An antibody Fv against a bacterial Imm33 domain protein

Our target was a bacterial immunity protein Imm33 domain-containing protein, with this sequence: MLWNFWNAWKIRKGIKKPIIFIENAGGCICTKSIFNGKTPIKWCFRVKSVAPEDNGWRFIGKSDSESYINIAENNVFLDFNTLANIDPSILMLYNMPVGTDLYIVKDKGKIRFFKTGTKEEIEIDYRSL

Our starting binder was this antibody Fv: VH: EVQLVQSGAEVKKPGASVKVSCKASGYLSNRFPIHWVRQAPGQGLEWIGYIHPTSGDITYARKFQGRVTMTADTSTSTVYMELSSLRSEDTAVYYCARASPKDMDAFAYWGQGTLVTVSS VL: DVQVTQSPSSLSASVGDRVTITCRSSQSLVNLEGKNELSWYLHKPGKAPQLLIYEASKRASGVPDRFSGSGSGTDFTLTISSLQPEDFATYYCQQYVTDHRTFGQGTKVEIK

The two are predicted to dock like this:
Amino acid sequence: MLWNFWNAWKIRKGIKKPIIFIENAGGCICTKSIFNGKTPIKWCFRVKSVAPEDNGWRFIGKSDSESYINIAENNVFLDFNTLANIDPSILMLYNMPVGTDLYIVKDKGKIRFFKTGTKEEIEIDYRSL
Amino acid sequence: EVQLVQSGAEVKKPGASVKVSCKASGYLSNRFPIHWVRQAPGQGLEWIGYIHPTSGDITYARKFQGRVTMTADTSTSTVYMELSSLRSEDTAVYYCARASPKDMDAFAYWGQGTLVTVSS
Amino acid sequence: DVQVTQSPSSLSASVGDRVTITCRSSQSLVNLEGKNELSWYLHKPGKAPQLLIYEASKRASGVPDRFSGSGSGTDFTLTISSLQPEDFATYYCQQYVTDHRTFGQGTKVEIK
């Protein structure tokens, strides 16, 4: 069994407190299917904040239909650090600007990011975190 | 619910230009490239290109390079396709299309189509 | 550009028949994740095209079980296991392995 799977499950259940990777990172929105472990994150974009606590990040799961996404009750607002404990790949995204819109490709264990709806890969400079 | 609503039919003379609009609805309306596809009478489907409304990324099919221009207005969730130097063989139904979150690439949603007729 | 070619150009069939349509590409359609980037569409006169199959074998939402896709690399098949009256239409494959999309020339399925 993957130890990362068990740690993510413990965080989802409230058994383990999430590690704080980024002080005052703010909150973000993901679909409940991501939070509940039903699907990995596939699509991520950053919009203008709608509240002071909102950092603008939005995360959509690989298996999420558009009808599922569009139902407000299928989305959850949560601390960015909490989601990062479930999927650390989002830490690479934190400082990217409003308007960022990417999807994730897993290539033999490597995480690669592509501009949504295109075949254009981008490199993320995460050294400044 | 996702809908792509296109502008109405157009009749044009050879050498003119036509501009077709496609308005997207829904929460994710500016988050996907909008593709344009046409079908001339008795012909198959033909891909023209795409524009991503938010990023401004554009790709045109080689056949249309130099004659097509795509633009977007994110405040109205509307994209436009303009085809210039029209010829009779440009008579076709023009569709806008976009993907869904599940695949990101296959065209799950289509506009109703816009007939463009080019005649003297 | 990646070319895709369909066979046959047209066919006549009766309700209840098993129908197969093939699509062959000039290059492999396998992406970095090992997925085949080929889709199938149904198109009827006066209506917008309808997505049937994506990733060569996955049915789009709301598409009946009688539609199935198969194949990999360069050779792909759409199968309609038991043709229904609403299935008389023109069918198109499309490759999306590159940003430049191409459609097959179409296969018209007509009632016998």

I'll mark the antibody's residues HC for the heavy chain and LC for the light, numbered sequentially along each chain rather than by an antibody scheme. Every structure and binding outcome here was computed, and none was measured.

Let's look at the site as it stood at the start. Target W43 and F45 offered an aromatic patch on a strand, and target E66 and I69 sat on a helix. The first and third heavy-chain loops, CDR-H1 and CDR-H3, covered that region. Both antibody chains met a target loop running from T116 through K119, while CDR-L1 lay near target K42, K62 and V105. Each round tried one or more swaps on the best design so far, which I'll call the incumbent.

1. HC P101N, applied to CDR-H3, yielded a predicted binder about equivalent to the incumbent. The proline had rested against target W43, E66 and I69. Asparagine kept W43 and hydrogen-bonded to the backbone of target D64, but let go of the helix, and HC V2 and HC Y109 also lost E66. The new polar contact may have offset those losses. The proline stayed.

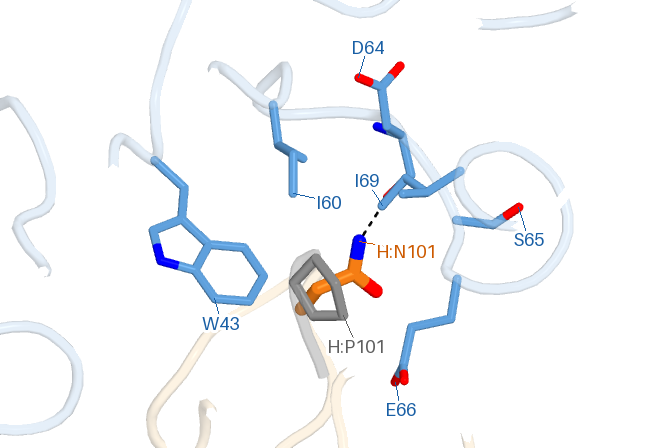
HC P101N is shown with the old side chain in gray, the new one in orange, and target residues including W43, D64, E66 and I69 in blue. The close-ups each come from a single predicted structure, whose polar contacts are dashed; the discussion ignores those that don't recur across predictions.

2. What HC Y50Q did, basically, was leave predicted binding as it was. This CDR-H2 tyrosine had leaned on target T118, whereas glutamine hydrogen-bonded to the backbone of neighboring G117. HC Y109 lost its hold on target E66. It looked like an even exchange of ring packing for an amide's hydrogen bond, and the swap was not kept.

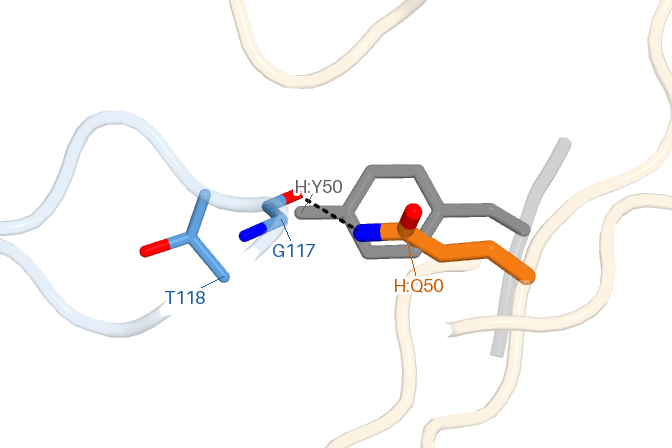
HC Y50Q is shown beside target G117 and T118.

3. In simulations of the complex, the LC V97E variant bound about as favorably as the incumbent. Valine at this CDR-L3 position only grazed target K119, and so did glutamate. You might expect an acid to pair with a nearby lysine, but no salt bridge appeared. The incumbent stood.

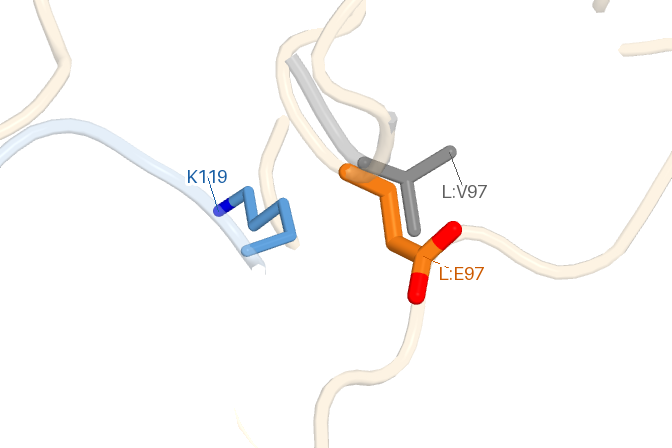
LC V97E is shown with target K119.

4. HC P33A + HC K102Q + LC L32P, applied together, yielded a looser predicted binder. In CDR-H1, alanine gave up the proline's contact with target G117. In CDR-H3, the lysine had lain against target S65, while glutamine merely brushed D64 and S65. The CDR-L1 position stayed at the fringe of target D107, R112 and F114. Lost packing was a plausible cause, though we can't pin it on any one swap. All were dropped.

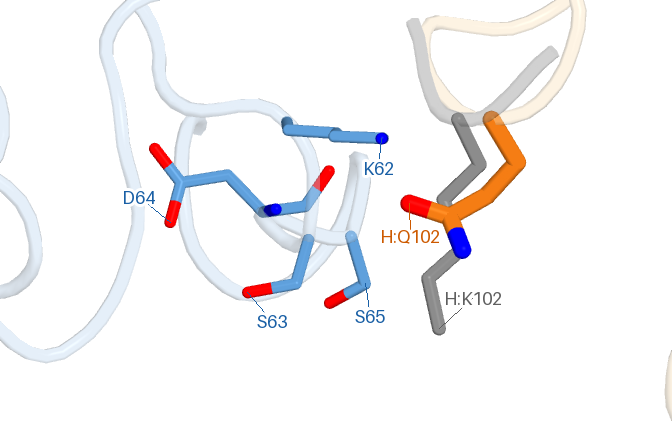
HC K102Q is shown along target K62, S63, D64 and S65.

5. What LC E37W did was reduce predicted binding. This CDR-L1 glutamate had formed a salt bridge with target K119, and tryptophan simply lay against that lysine. An indole can cover a lysine's hydrocarbon stem, but it can't balance the charge and it needs much more room. Either might have mattered, and the glutamate stayed.

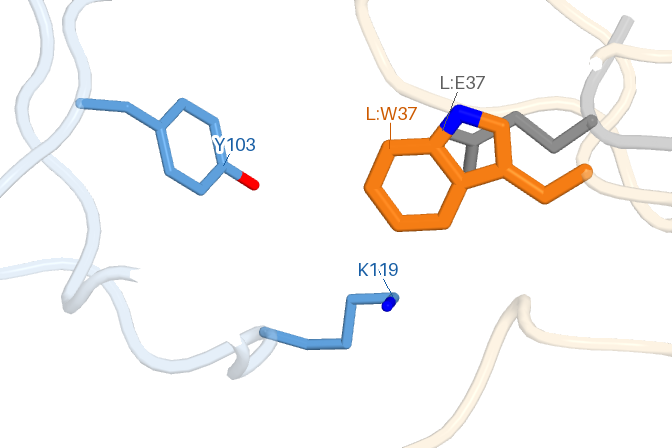
LC E37W is shown near target Y103 and K119.

6. In the modelled complex, the HC M104F variant bound about as well as the incumbent. Methionine in this CDR-H3 position touched target W43 and T116. Phenylalanine kept both and reached target K42 and Y103 too. A ring seemed a natural fit among aromatic neighbors, yet the broader contact brought no clear gain, and it was not carried forward.

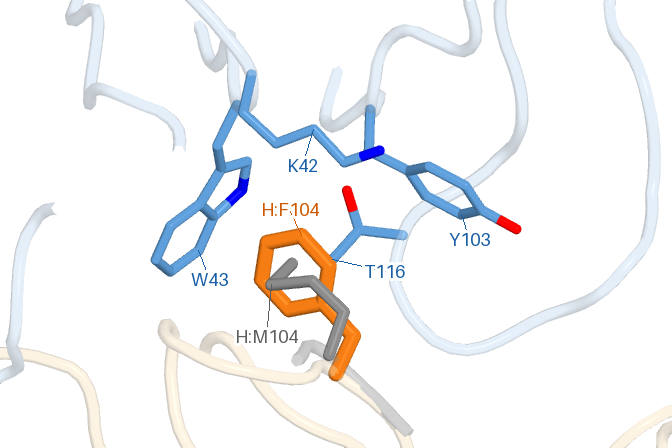
HC M104F is shown among target K42, W43, Y103 and T116.

7. HC K102L, applied to CDR-H3, yielded a tighter predicted binder. Where lysine had met only target S65, leucine settled along S63, D64 and S65. That loop is polar, but even polar residues offer backbone and carbon surface to lie against. The lysine had made no salt bridge with D64, so a closer fit was probably worth more than its charge. This became the incumbent.

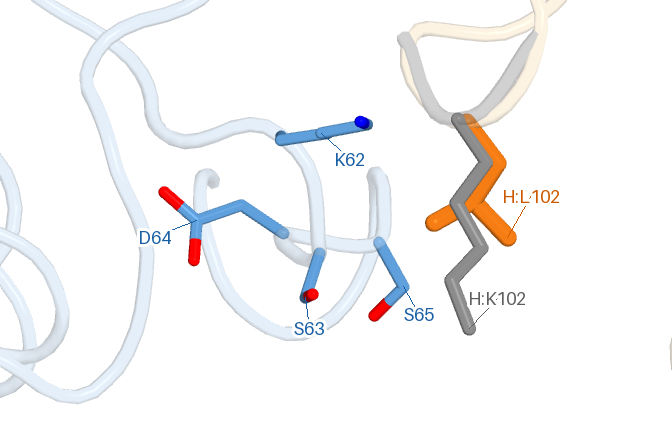
HC K102L is shown along target K62, S63, D64 and S65.

8. What HC M104F did on this new background was leave predicted binding essentially unchanged. Methionine now touched only target W43, and phenylalanine added Y103 and T116. Elsewhere, LC E33 gained a hydrogen bond to the backbone of target K106. Once more, extra contact did not amount to a better design, and the methionine remained.

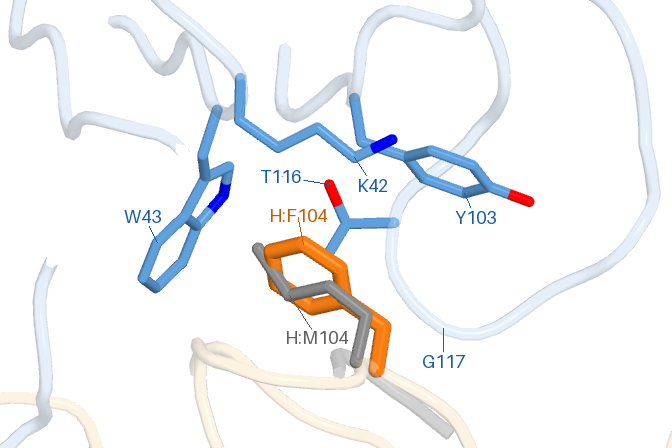
HC M104F is shown with target K42, W43, Y103, T116 and G117.

9. In simulations, the HC R98H + HC S100H + LC L32Y variant bound far less favorably than the incumbent. In CDR-H3, HC R98 had formed a salt bridge with target E66, and HC S100 had skimmed the same residue. Neither histidine held on to the target. HC V2 and HC L28 also came away from the helix. The light-chain tyrosine kept target F114 and added V105, but such gains did not compensate. Histidine is shorter than arginine and mostly neutral, so I suspect the broken salt bridge, although this round didn't isolate it. None of the swaps was kept.

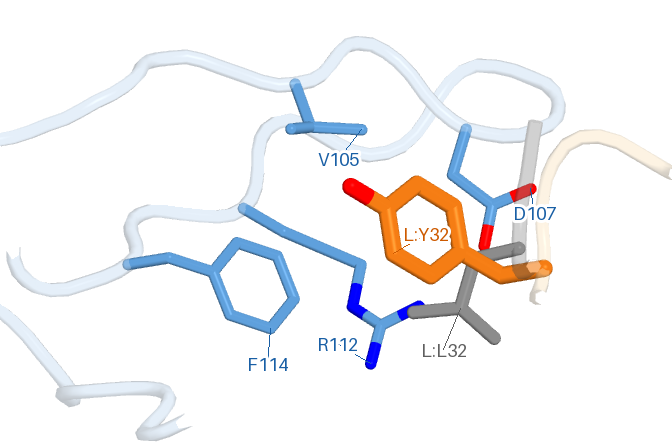
LC L32Y is shown near target V105, D107, R112 and F114.

10. HC R31Q + HC F32L + HC M104F, applied to the incumbent, yielded a binder predicted to be tighter. In CDR-H1, glutamine preserved the arginine's contact with target W43 and F45 but gave up its salt bridge to D101, which gained a hydrogen bond from HC H52. Leucine took over the old ring's contact with W43. HC F104 spread from W43 to target K42, Y103 and T116. Since that swap had been neutral alone, the gain presumably came from the CDR-H1 swaps or from the combination fitting better around W43. All three were carried forward.

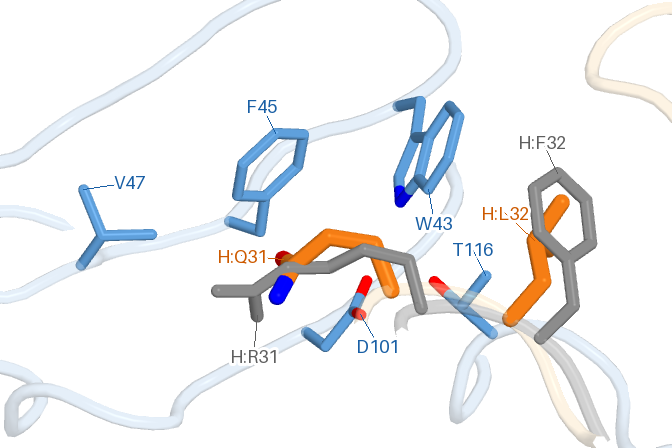
HC R31Q + HC F32L are shown with target W43, F45, V47, D101 and T116.

11. What LC Y96G did, basically, was boost predicted binding. This CDR-L3 residue hydrogen-bonded to target K119 through its own backbone, so the bond survived removal of the ring. Around it, LC R101 gained a hydrogen bond to the backbone of target G117, HC D57 reached target T118, and LC E33 paired with target K62. Some contacts went, including the salt bridge from LC E37 to K119, which suggests that bulk was part of the trouble in round 5. Glycine's small size and flexibility may have let the loops resettle. The swap joined the incumbent.

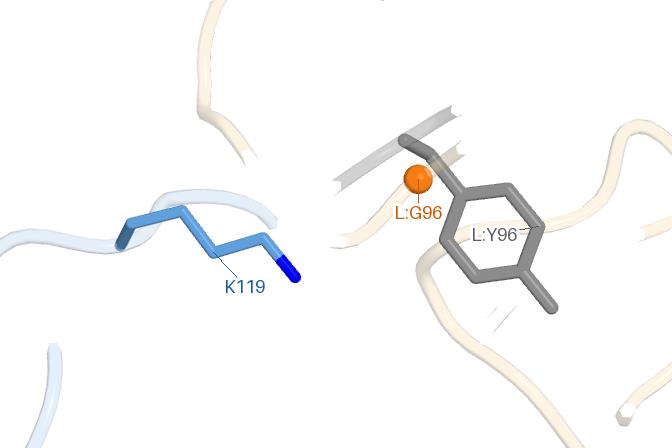
LC Y96G is shown beside target K119.

12. In the simulated complex, the HC D103I variant bound far less favorably than the incumbent. The CDR-H3 aspartate had made only glancing contact with target K42, and isoleucine found no lasting partner. HC Q31 lost a hydrogen bond it had by then made with target D101, but light-chain salt bridges to target K42 and K119 returned. The contacts don't explain so large a drop. Perhaps the aspartate supported the loop's shape, or isoleucine was poorly suited to a position exposed to water. The aspartate stayed.

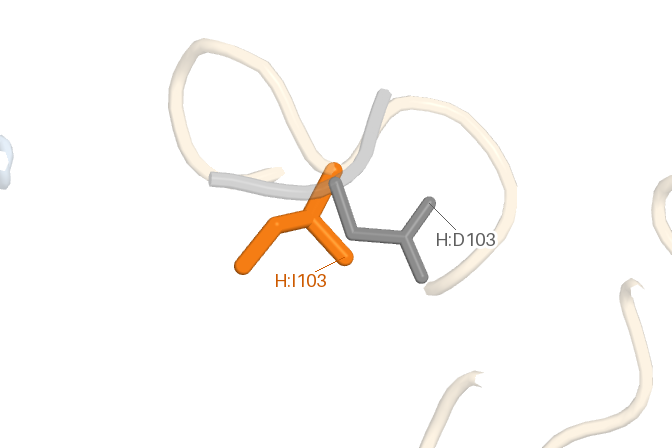
HC D103I is shown with no target residue close enough to be drawn.

13. LC V97I, applied to CDR-L3, yielded a predicted binder on a par with the incumbent. Isoleucine, like valine, scarcely reached target K119. Elsewhere, LC L32 gained contact with target V105, and LC R101 lost its bond to target G117. With both an acid and a larger hydrophobe tolerated, the position looked peripheral. The valine remained.

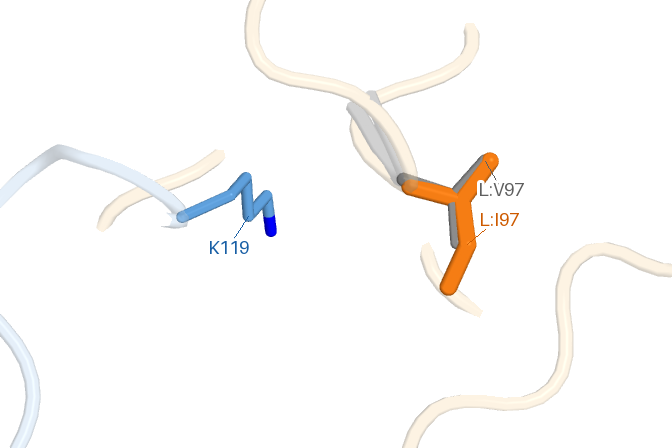
LC V97I is shown with target K119.

14. What LC E33N did was leave computed binding about where it was. The CDR-L1 glutamate had paired with target K62 and rested on V105, while the shorter, neutral asparagine only brushed V105 and K106. HC L28 also lost target I69. A surface salt bridge can be worth little once both charges have paid to shed water, which may have been the case here. The incumbent was unchanged.

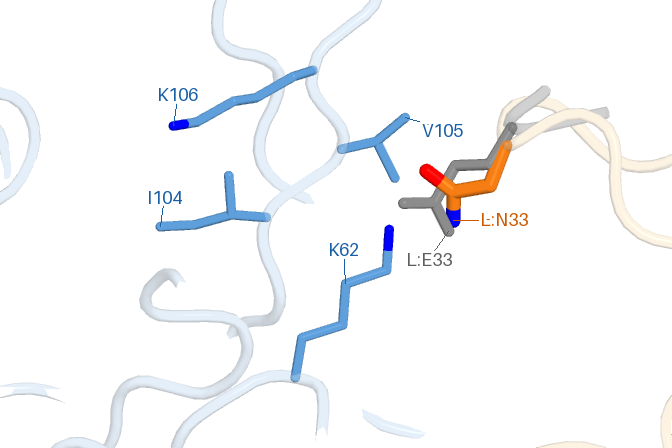
LC E33N is shown near target K62, I104, V105 and K106.

The best design overall was therefore the one from round 11, carrying HC R31Q + HC F32L + HC K102L + HC M104F + LC Y96G. It was predicted to bind far better than the start, and its interface was modelled with confidence.

Here is its sequence: VH: EVQLVQSGAEVKKPGASVKVSCKASGYLSNQLPIHWVRQAPGQGLEWIGYIHPTSGDITYARKFQGRVTMTADTSTSTVYMELSSLRSEDTAVYYCARASPLDFDAFAYWGQGTLVTVSS VL: DVQVTQSPSSLSASVGDRVTITCRSSQSLVNLEGKNELSWYLHKPGKAPQLLIYEASKRASGVPDRFSGSGSGTDFTLTISSLQPEDFATYYCQQGVTDHRTFGQGTKVEIK

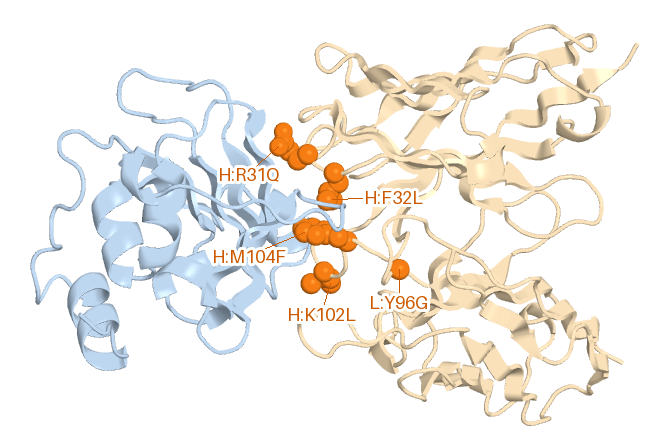
The whole final complex is shown with the target in pale blue, the binder in pale orange, and side chains that differ from the start as orange spheres.

So what did this target want from a binder? The predictions favored uncharged, largely hydrophobic cover over target W43 and F45, supplied by HC L28, Q31, L32, P101 and F104, with the swaps at HC 31, 32 and 104 supported only as a set. They favored leucine at HC 102 along the target's S63 to S65 loop, and glycine over tyrosine at LC 96, where the backbone made the bond. The best design also kept a positive HC R98 against target E66 and a negative HC D105 against target K119, though neither was tested alone.

The predictions argued against tryptophan at LC 37, and strongly against isoleucine in place of HC D103, however little that aspartate touched. They also disfavored the combinations that removed HC P33 or HC R98. By comparison, HC 50, HC 101, LC 33 and LC 97 tolerated the swaps tried. Overall, they favored side chains that fit their local surface, and adding contacts was not enough by itself.